# Binder design against an exosome protein from Candidatus Woesearchaeota

The target was an exosome protein from Candidatus Woesearchaeota.

Target sequence: MRDVHSVTIRVFAKPEEDASKILEGLKALIPFDLEEEKVKIEVDRALGFNERVIQVFTVRLKKASHTNAFLKFLKEKLGRKQCELLYAQKESRFDEDEFAFFIRALKPAWIEKRNLVLTDSGNCYHIRLQLAAYPRKKEVAMERVKKLFKFDNSRS

Starting minibinder: MNKEEDEKLKKILRVRIKKLIKAVKANLGKKQSFTLDYYLYELEGLQKNIDKTPGLETLKTFLEVRKAQIDWVKKNN

Folding the sequences together gives this model.
């Protein structure tokens, strides 16, 4: 039984930012070779203030082996305290319409130091977890979130 | 229309940007939206770089449009 159906990771790049470093950071969030696993990086464009072109990079993970590897990596990089924070904030991070759980990772900290830091800033890697809740009920989804992020106190 | 007038307008726009950032974050605490994530990214950038931003009257109009768009997303949540 899967906890997550899919993972979507998205990041914005302004023209004055180093898009190559942002893209390398996106690849570094994923603990396997995207090209070997045939997972593409989608590139889109949006227009901002004064018609500035903003690049949008998206990776979608749908295969169980991919989502499992990502979730394991994510938890390891977040560490106990940040996973507990995600669990404490589960109500505000859950979208009941899409049955999705949202995590934001600070972009400069990851790009510069590979430090995965939770943030409410828009300058982030946006991670969307599509929760596998069967039946499709909030309490079932919250049990998936608990399984993902609540730590077992038997290990200090 | 000079440096003093620009600084007065910048002070007003800083307050408006701050209020919009707060409104977007409050909406994101109720419902996740990639559109609002983009607006937050954009507004935070404008806040940081306002001293280097030309066209303050155009920015004023832009922020009025963004406020209406943020309000629209809020109503359709």
């Amino acid at each position: 039984m899967r906890d997550v159906h899919s993972v979507t990771i998205r990041v914005f790049a302004k023209p004055e930012e180093d898009a190559s470093k942002i893209l390398e950071g996106l690849k570094a969030l994923i603990p396997f070779d995207l090209e070997e696993e045939k997972v593409k990086i989608e590139v889109d464009r949006a227009l901002g203030f004064n018609e500035r072109v903003i690049q949008v990079f998206t990776v979608r993970l749908k295969k169980a082996s991919h989502t499992n590897a990502f979730l394991k990596f994510l938890k390891e990089k977040l560490g106990r305290k940040q996973c507990e924070l995600l669990y404490a904030q589960k109500e505000s991070r859950f979208d009941e319409d899409e049955f999705a759980f949202f995590i934001r990772a600070l972009k400069p900290a990851w790009i510069e130091k590979r430090n995965l830091v939770l943030t409410d800033s828009g300058n982030c890697y946006h991670i969307r977890l599509q929760l596998a809740a069967y039946p499709r009920k909030k309490e079932v989804a919250m049990e998936r979130v608990k399984k993902l992020f609540k730590f077992d106190n038997s290990r200090s | 229309m000079n440096k003093e007038e620009d600084e007065k307008l910048k002070k007003i726009l800083r307050v408006r940007i701050k209020k919009l950032i707060k409104a977007v974050k409050a909406n994101l605490g109720k419902k996740q939206s990639f559109t609002l994530d983009y607006y937050l990214y954009e507004l935070e950038g404008l806040q940081k770089n306002i001293d280097k931003t030309p066209g303050l009257e155009t920015l004023k109009t832009f922020l009025e449009v963004r406020k209406a768009q943020i309000d629209w997303v809020k109503k359709n949540n």

All structures and binding outcomes here were predicted by computation, and none was measured.

## Helix 2 and its flanking helices

The first mutant, D37I, was likely neutral for binding relative to the starting design. On binder helix 2, Asp37 had formed a salt bridge with target Arg104 and rested against His126. Isoleucine lay against both, perhaps making up in packing what it lost in charge pairing.

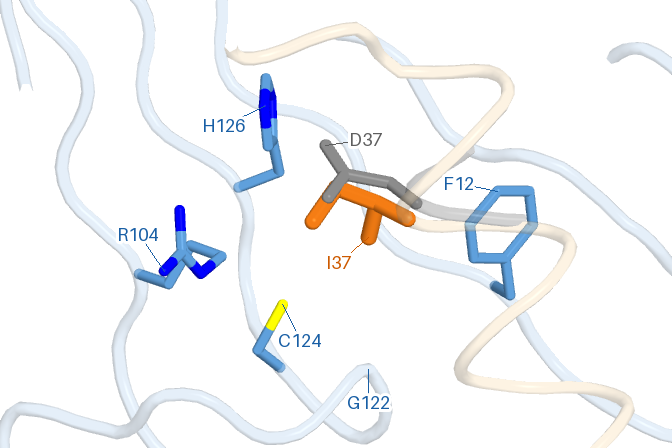
D37I beside target Arg104 and His126, with the old side chain gray, the new one orange and target residues blue. In every panel, a dashed line is a polar contact in that particular model; the text counts only contacts that most of the models share.

Pairing D37I with E64Q left predicted binding flat. Ile37 behaved as before, and binder position 64, on helix 3, made no lasting target contact with either side chain.

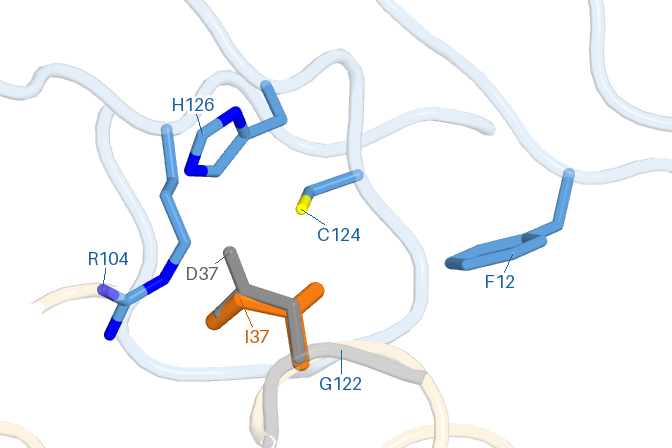
D37I in the double mutant, near target Arg104 and His126.

Against the working design, still the starting sequence, K25N likely lost on binding. Lys25 on binder helix 1 had paired with target Asp120, a salt bridge that the shorter, neutral asparagine cannot make. The mutant could not be placed reliably on the target, so that explanation remained tentative.

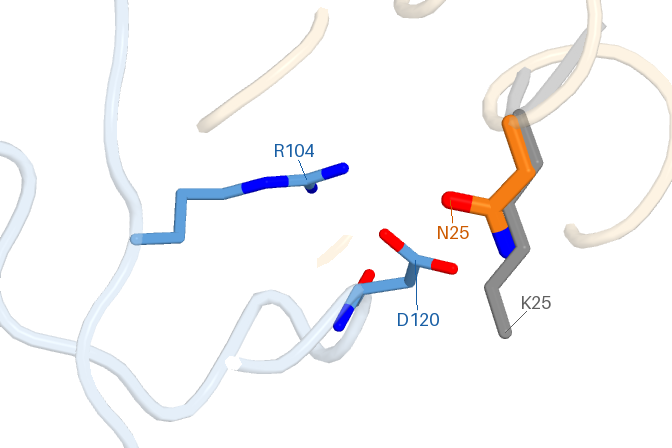
K25N with target Arg104 and Asp120.

With D37I and Y41D together, engagement likely remained steady. Binder Tyr41 had nestled among target Phe12, Lys14, Gly122 and Asn123, hydrogen bonding to Glu17 and the Lys14 backbone. Aspartate kept the Gly122 contact and formed a salt bridge with Lys14, while binder Ile37 met target Arg104 and Gly122. Either swap's new contacts may have offset the missing ring.

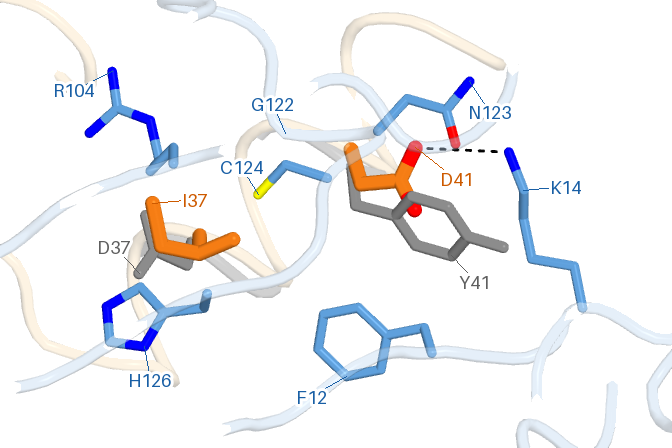
Y41D and D37I among target Phe12, Lys14, Arg104 and Gly122.

G29S with T58W was likely neutral for binding. Binder position 29, on helix 1, only grazed target Ser92 before and after. On helix 3, tryptophan leaned on target Phe49 as threonine had, with no apparent return on its bulk.

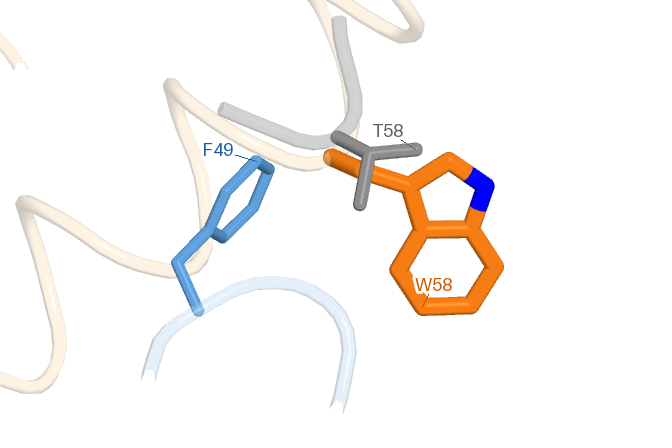
T58W beside target Phe49.

K25R with F34V sent predicted binding down. Binder Phe34 had lain against target Arg10, His126 and Arg128, whose flat side-chain groups suit an aromatic ring. Valine may have been too small, but the mutant had no dependable binding mode, and arginine could also have disturbed the pairing with target Asp120.

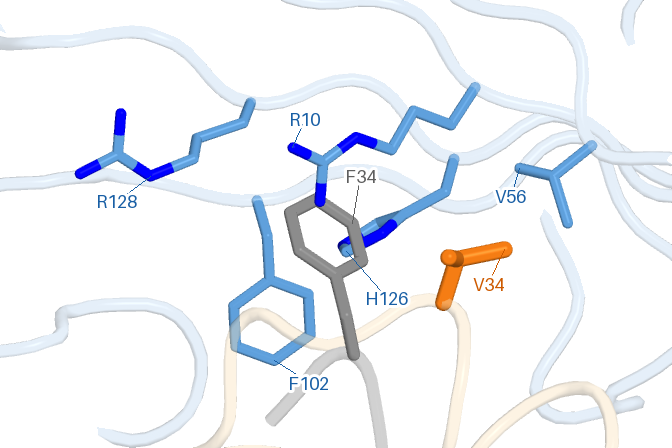
F34V with target Arg10, His126 and Arg128.

Against the working design, F34H likely lost on binding. No reliable complex emerged, although this swap kept a ring. The target patch around Arg10 and His126 seemed to prefer phenylalanine's larger, less polar face.

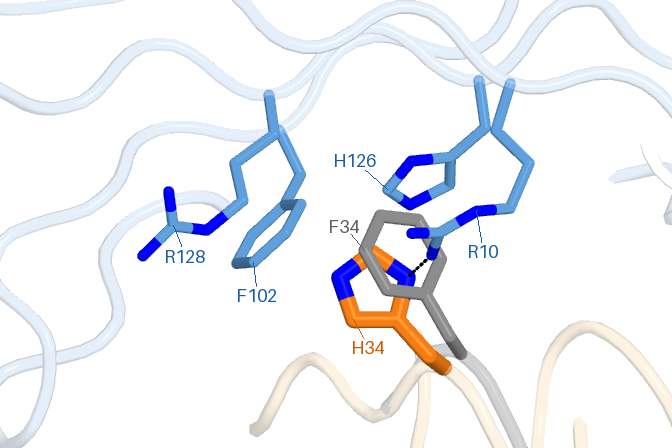
F34H near target Arg10, Phe102, His126 and Arg128.

The Y41I mutant's engagement likely faded, and its placement became uncertain. Isoleucine offers neither tyrosine's hydrogen bonds nor aspartate's charge for target Lys14, suggesting that hydrophobic bulk alone was insufficient here.

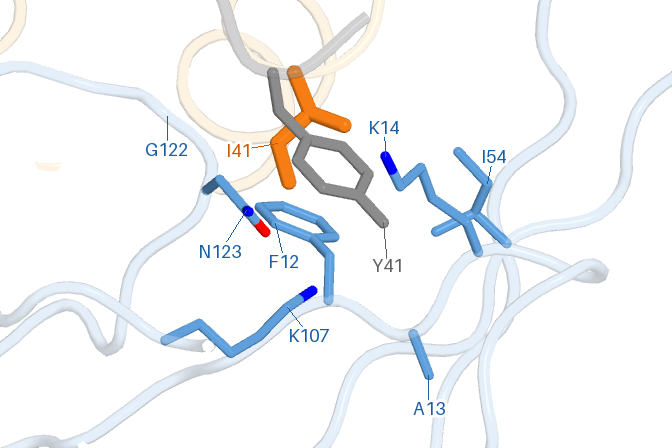
Y41I among target Phe12, Lys14, Gly122 and Asn123.

L40E was likely neutral for binding. Binder Leu40 had rested on target Gly122, whereas glutamate only skimmed the Asp120 to Gly122 loop. Binder Lys25 and Lys31 lost their salt bridges to target Asp120 and Asp95, respectively, while binder Lys30 reached target Ser92 and Arg93, possibly compensating despite the like charge of Arg93.

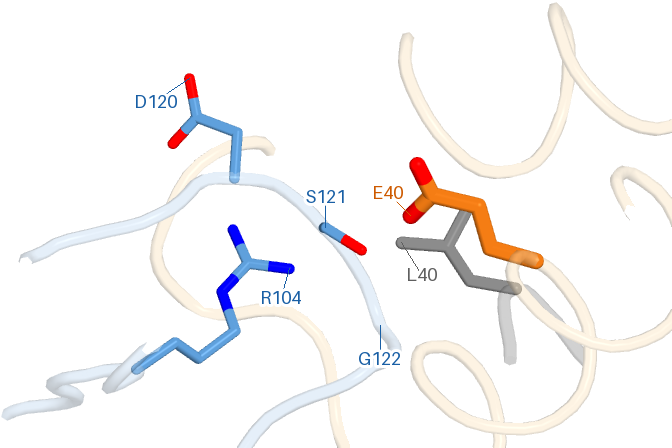
L40E beside target Asp120, Ser121 and Gly122.

## The end of helix 1 and the binder loops

L28S lowered predicted binding. Binder Leu28 had only brushed target Ser92 and Arg104, so contacts did not explain the result. The mutant found no convincing position, perhaps because leucine had supported the binder's own fold.

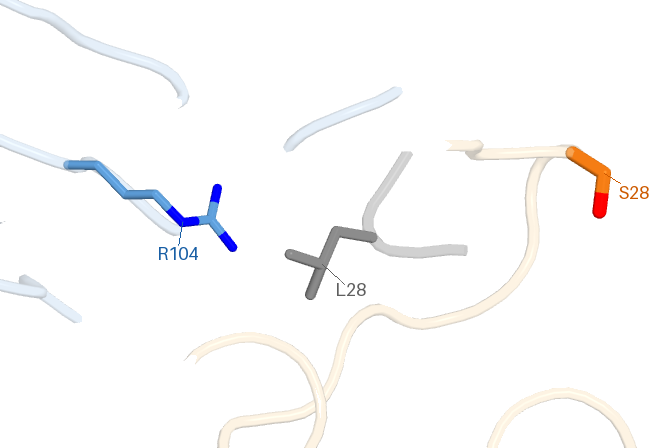
L28S laid onto the earlier design's pose, near target Arg104.

Against the working design, P54I likely tied on binding. Both side chains at this binder loop position made only glancing contact with target Phe49. Binder Lys31 lost its salt bridge to target Asp95 at no evident cost.

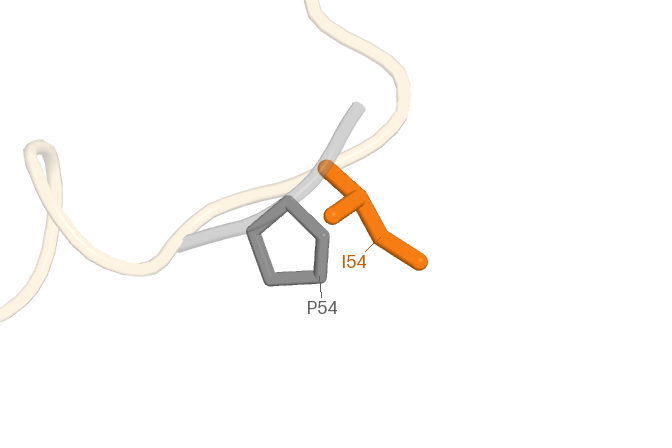
P54I, with no target residue close enough to draw.

The Q32R mutant's engagement likely held steady. In the binder loop, Gln32 had touched target Phe102 and hydrogen bonded to Arg104 and the Ser92 backbone. Arginine lay against the like-charged Arg104, but made backbone-mediated hydrogen bonds with it, His126 and Asp120. Binder Lys25 and Lys31 lost their salt bridges as Lys30 gained one to target Asp120, apparently an even exchange.

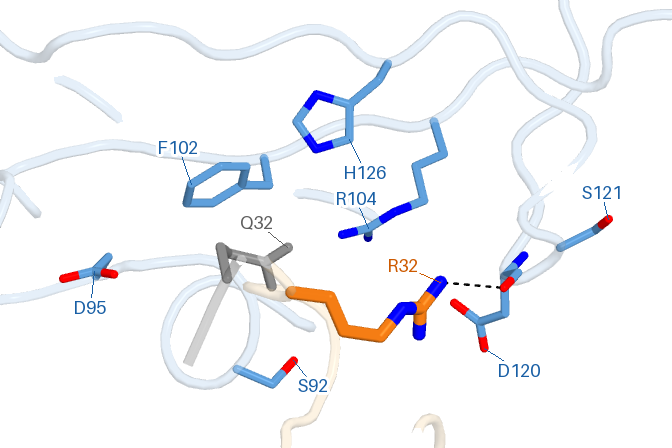
Q32R among target Ser92, Phe102, Arg104, Asp120 and His126.

K31Y was likely detrimental to binding. Binder Lys31 had paired with target Asp95 and Asp97, and the tyrosine mutant could not be positioned with confidence. Since Q32R had shed those bridges without penalty, a bulky ring beside this acidic patch may have mattered as well as the lost charge.

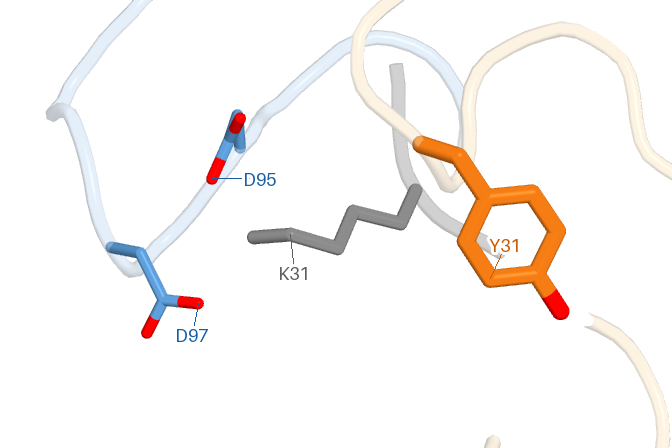
K31Y with target Asp95 and Asp97.

## Helices 2 and 3 around target Phe12 and Phe49

Y38F raised predicted binding by a large margin and became the working design. Binder Tyr38 had sat against target Phe12 and Ile54, hydrogen bonding to the backbone of Leu47 and Gly48. Phenylalanine gave up those bonds, kept the packing and also reached Ala46. In this hydrophobic spot, stripping water from the hydroxyl probably cost more than its bonds repaid.

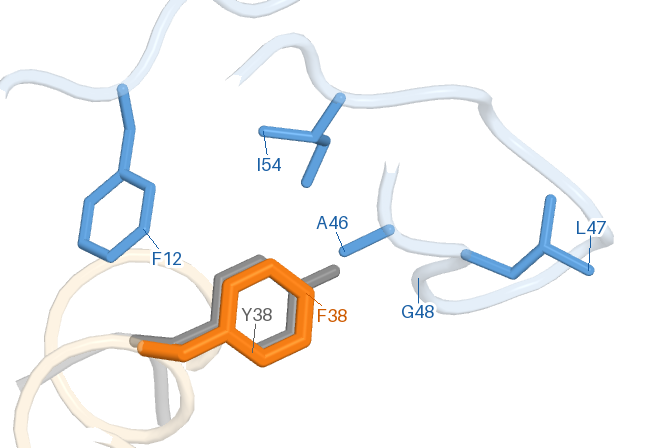
Y38F among target Phe12, Ala46, Leu47, Gly48 and Ile54.

Against the Y38F design, D51E with L59E likely won on binding, and both swaps were carried forward. Binder loop position 51 had no persistent target contact either way, and on helix 3, Glu59 gave up leucine's contact with target Phe49. Elsewhere, binder Gln32 gained target Ser92 and Arg93, and binder Phe34 gained target His126, while some other contacts lapsed. The binder may have settled differently, but neither swap could be credited alone.

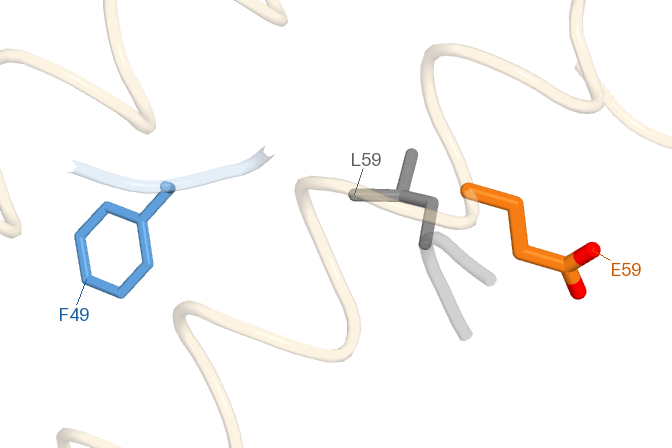
L59E beside target Phe49.

When D37I was tried on this working design, engagement likely intensified, and the swap was kept. Isoleucine surrendered the salt bridge to target Arg104 and a hydrogen bond to His126, but fitted against both residues and Gly122. New salt bridges joined binder Lys31 to target Glu98 and binder Glu42 to target Lys14. The same swap had been neutral earlier, so its value apparently depended on the intervening changes.

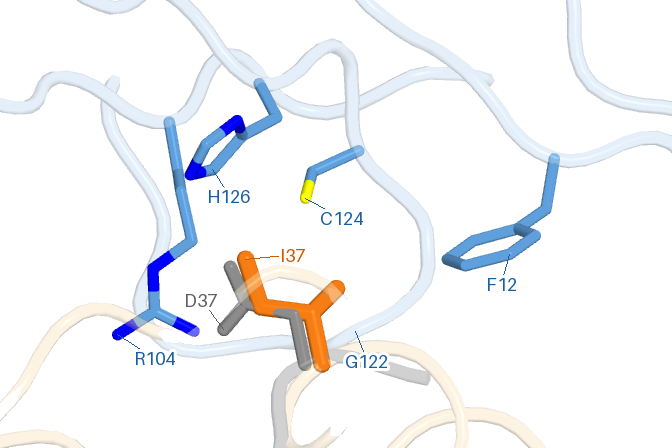
D37I with target Arg104, Gly122 and His126.

E64K was likely neutral for binding and was not kept. Binder Glu64 now lay against target Phe49 and hydrogen bonded to the Asn50 backbone. Lysine also touched Phe49 and bonded to Asn50, suggesting that the sign of the charge mattered little.

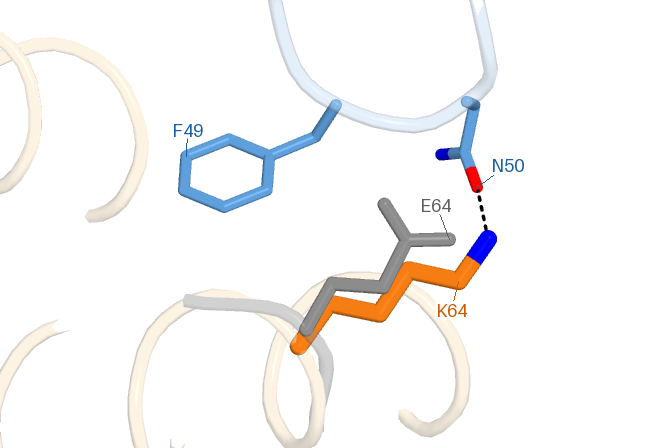
E64K beside target Phe49 and Asn50.

Y41E brought predicted binding down from the working design. Binder Tyr41 had been hydrogen bonding to target Lys14, Glu17, Lys107 and Asn123. Glutamate gained a salt bridge to Lys107 but lost that network and approached the like-charged Glu17. The shorter aspartate, tolerated earlier alongside D37I in a different background, may have escaped this repulsion.

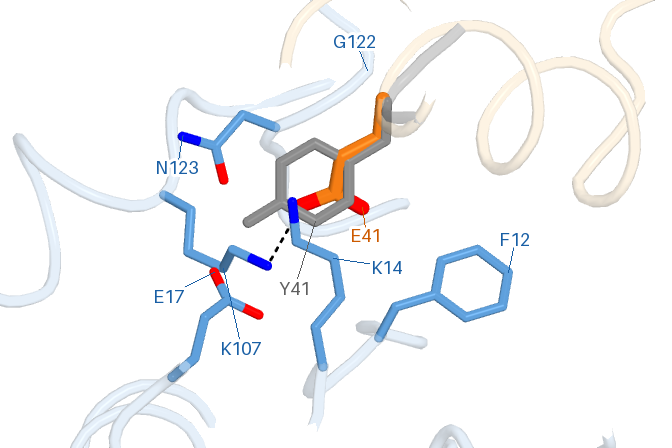
Y41E among target Lys14, Glu17, Lys107 and Asn123.

## The interface as a whole

The best design carried D37I, Y38F, D51E and L59E, and was predicted to bind far better than the start, with a confidently modelled interface.

Final sequence: MNKEEDEKLKKILRVRIKKLIKAVKANLGKKQSFTLIFYLYELEGLQKNIEKTPGLETEKTFLEVRKAQIDWVKKNN

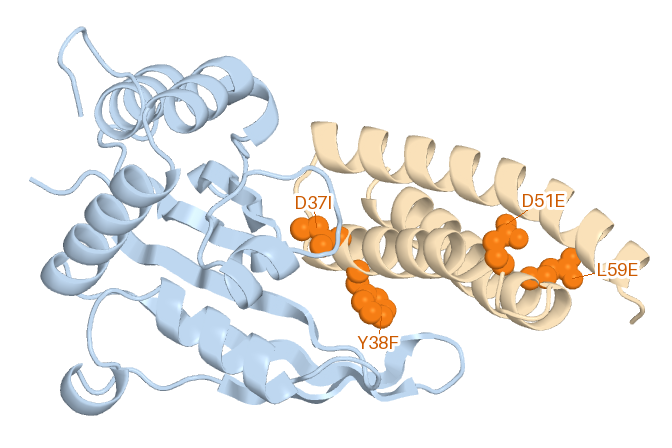
The final complex, with the target pale blue, the binder pale orange and side chains that differ from the start as orange spheres.

The predictions favored an interface carried by binder helix 2. They preferred phenylalanine at 38 against target Phe12 and Ile54, phenylalanine at 34 against target Arg10 and His126, and tyrosine at 41 in the polar site around target Lys14 and Glu17. Isoleucine at 37 helped only once the other retained swaps were present. At the edges, they favored keeping binder Lys25 and Lys31 opposite acidic target residues, along with binder Leu28. The glutamates at binder positions 51 and 59 were favored as a pair, with target Phe49 finally covered by binder residues including Tyr39, Val65 and Ala68.

The changes to avoid, by these predictions, were a hydroxyl on the ring at 38, a smaller, more polar ring at 34, isoleucine or glutamate at 41, asparagine at 25, serine at 28 and tyrosine at 31.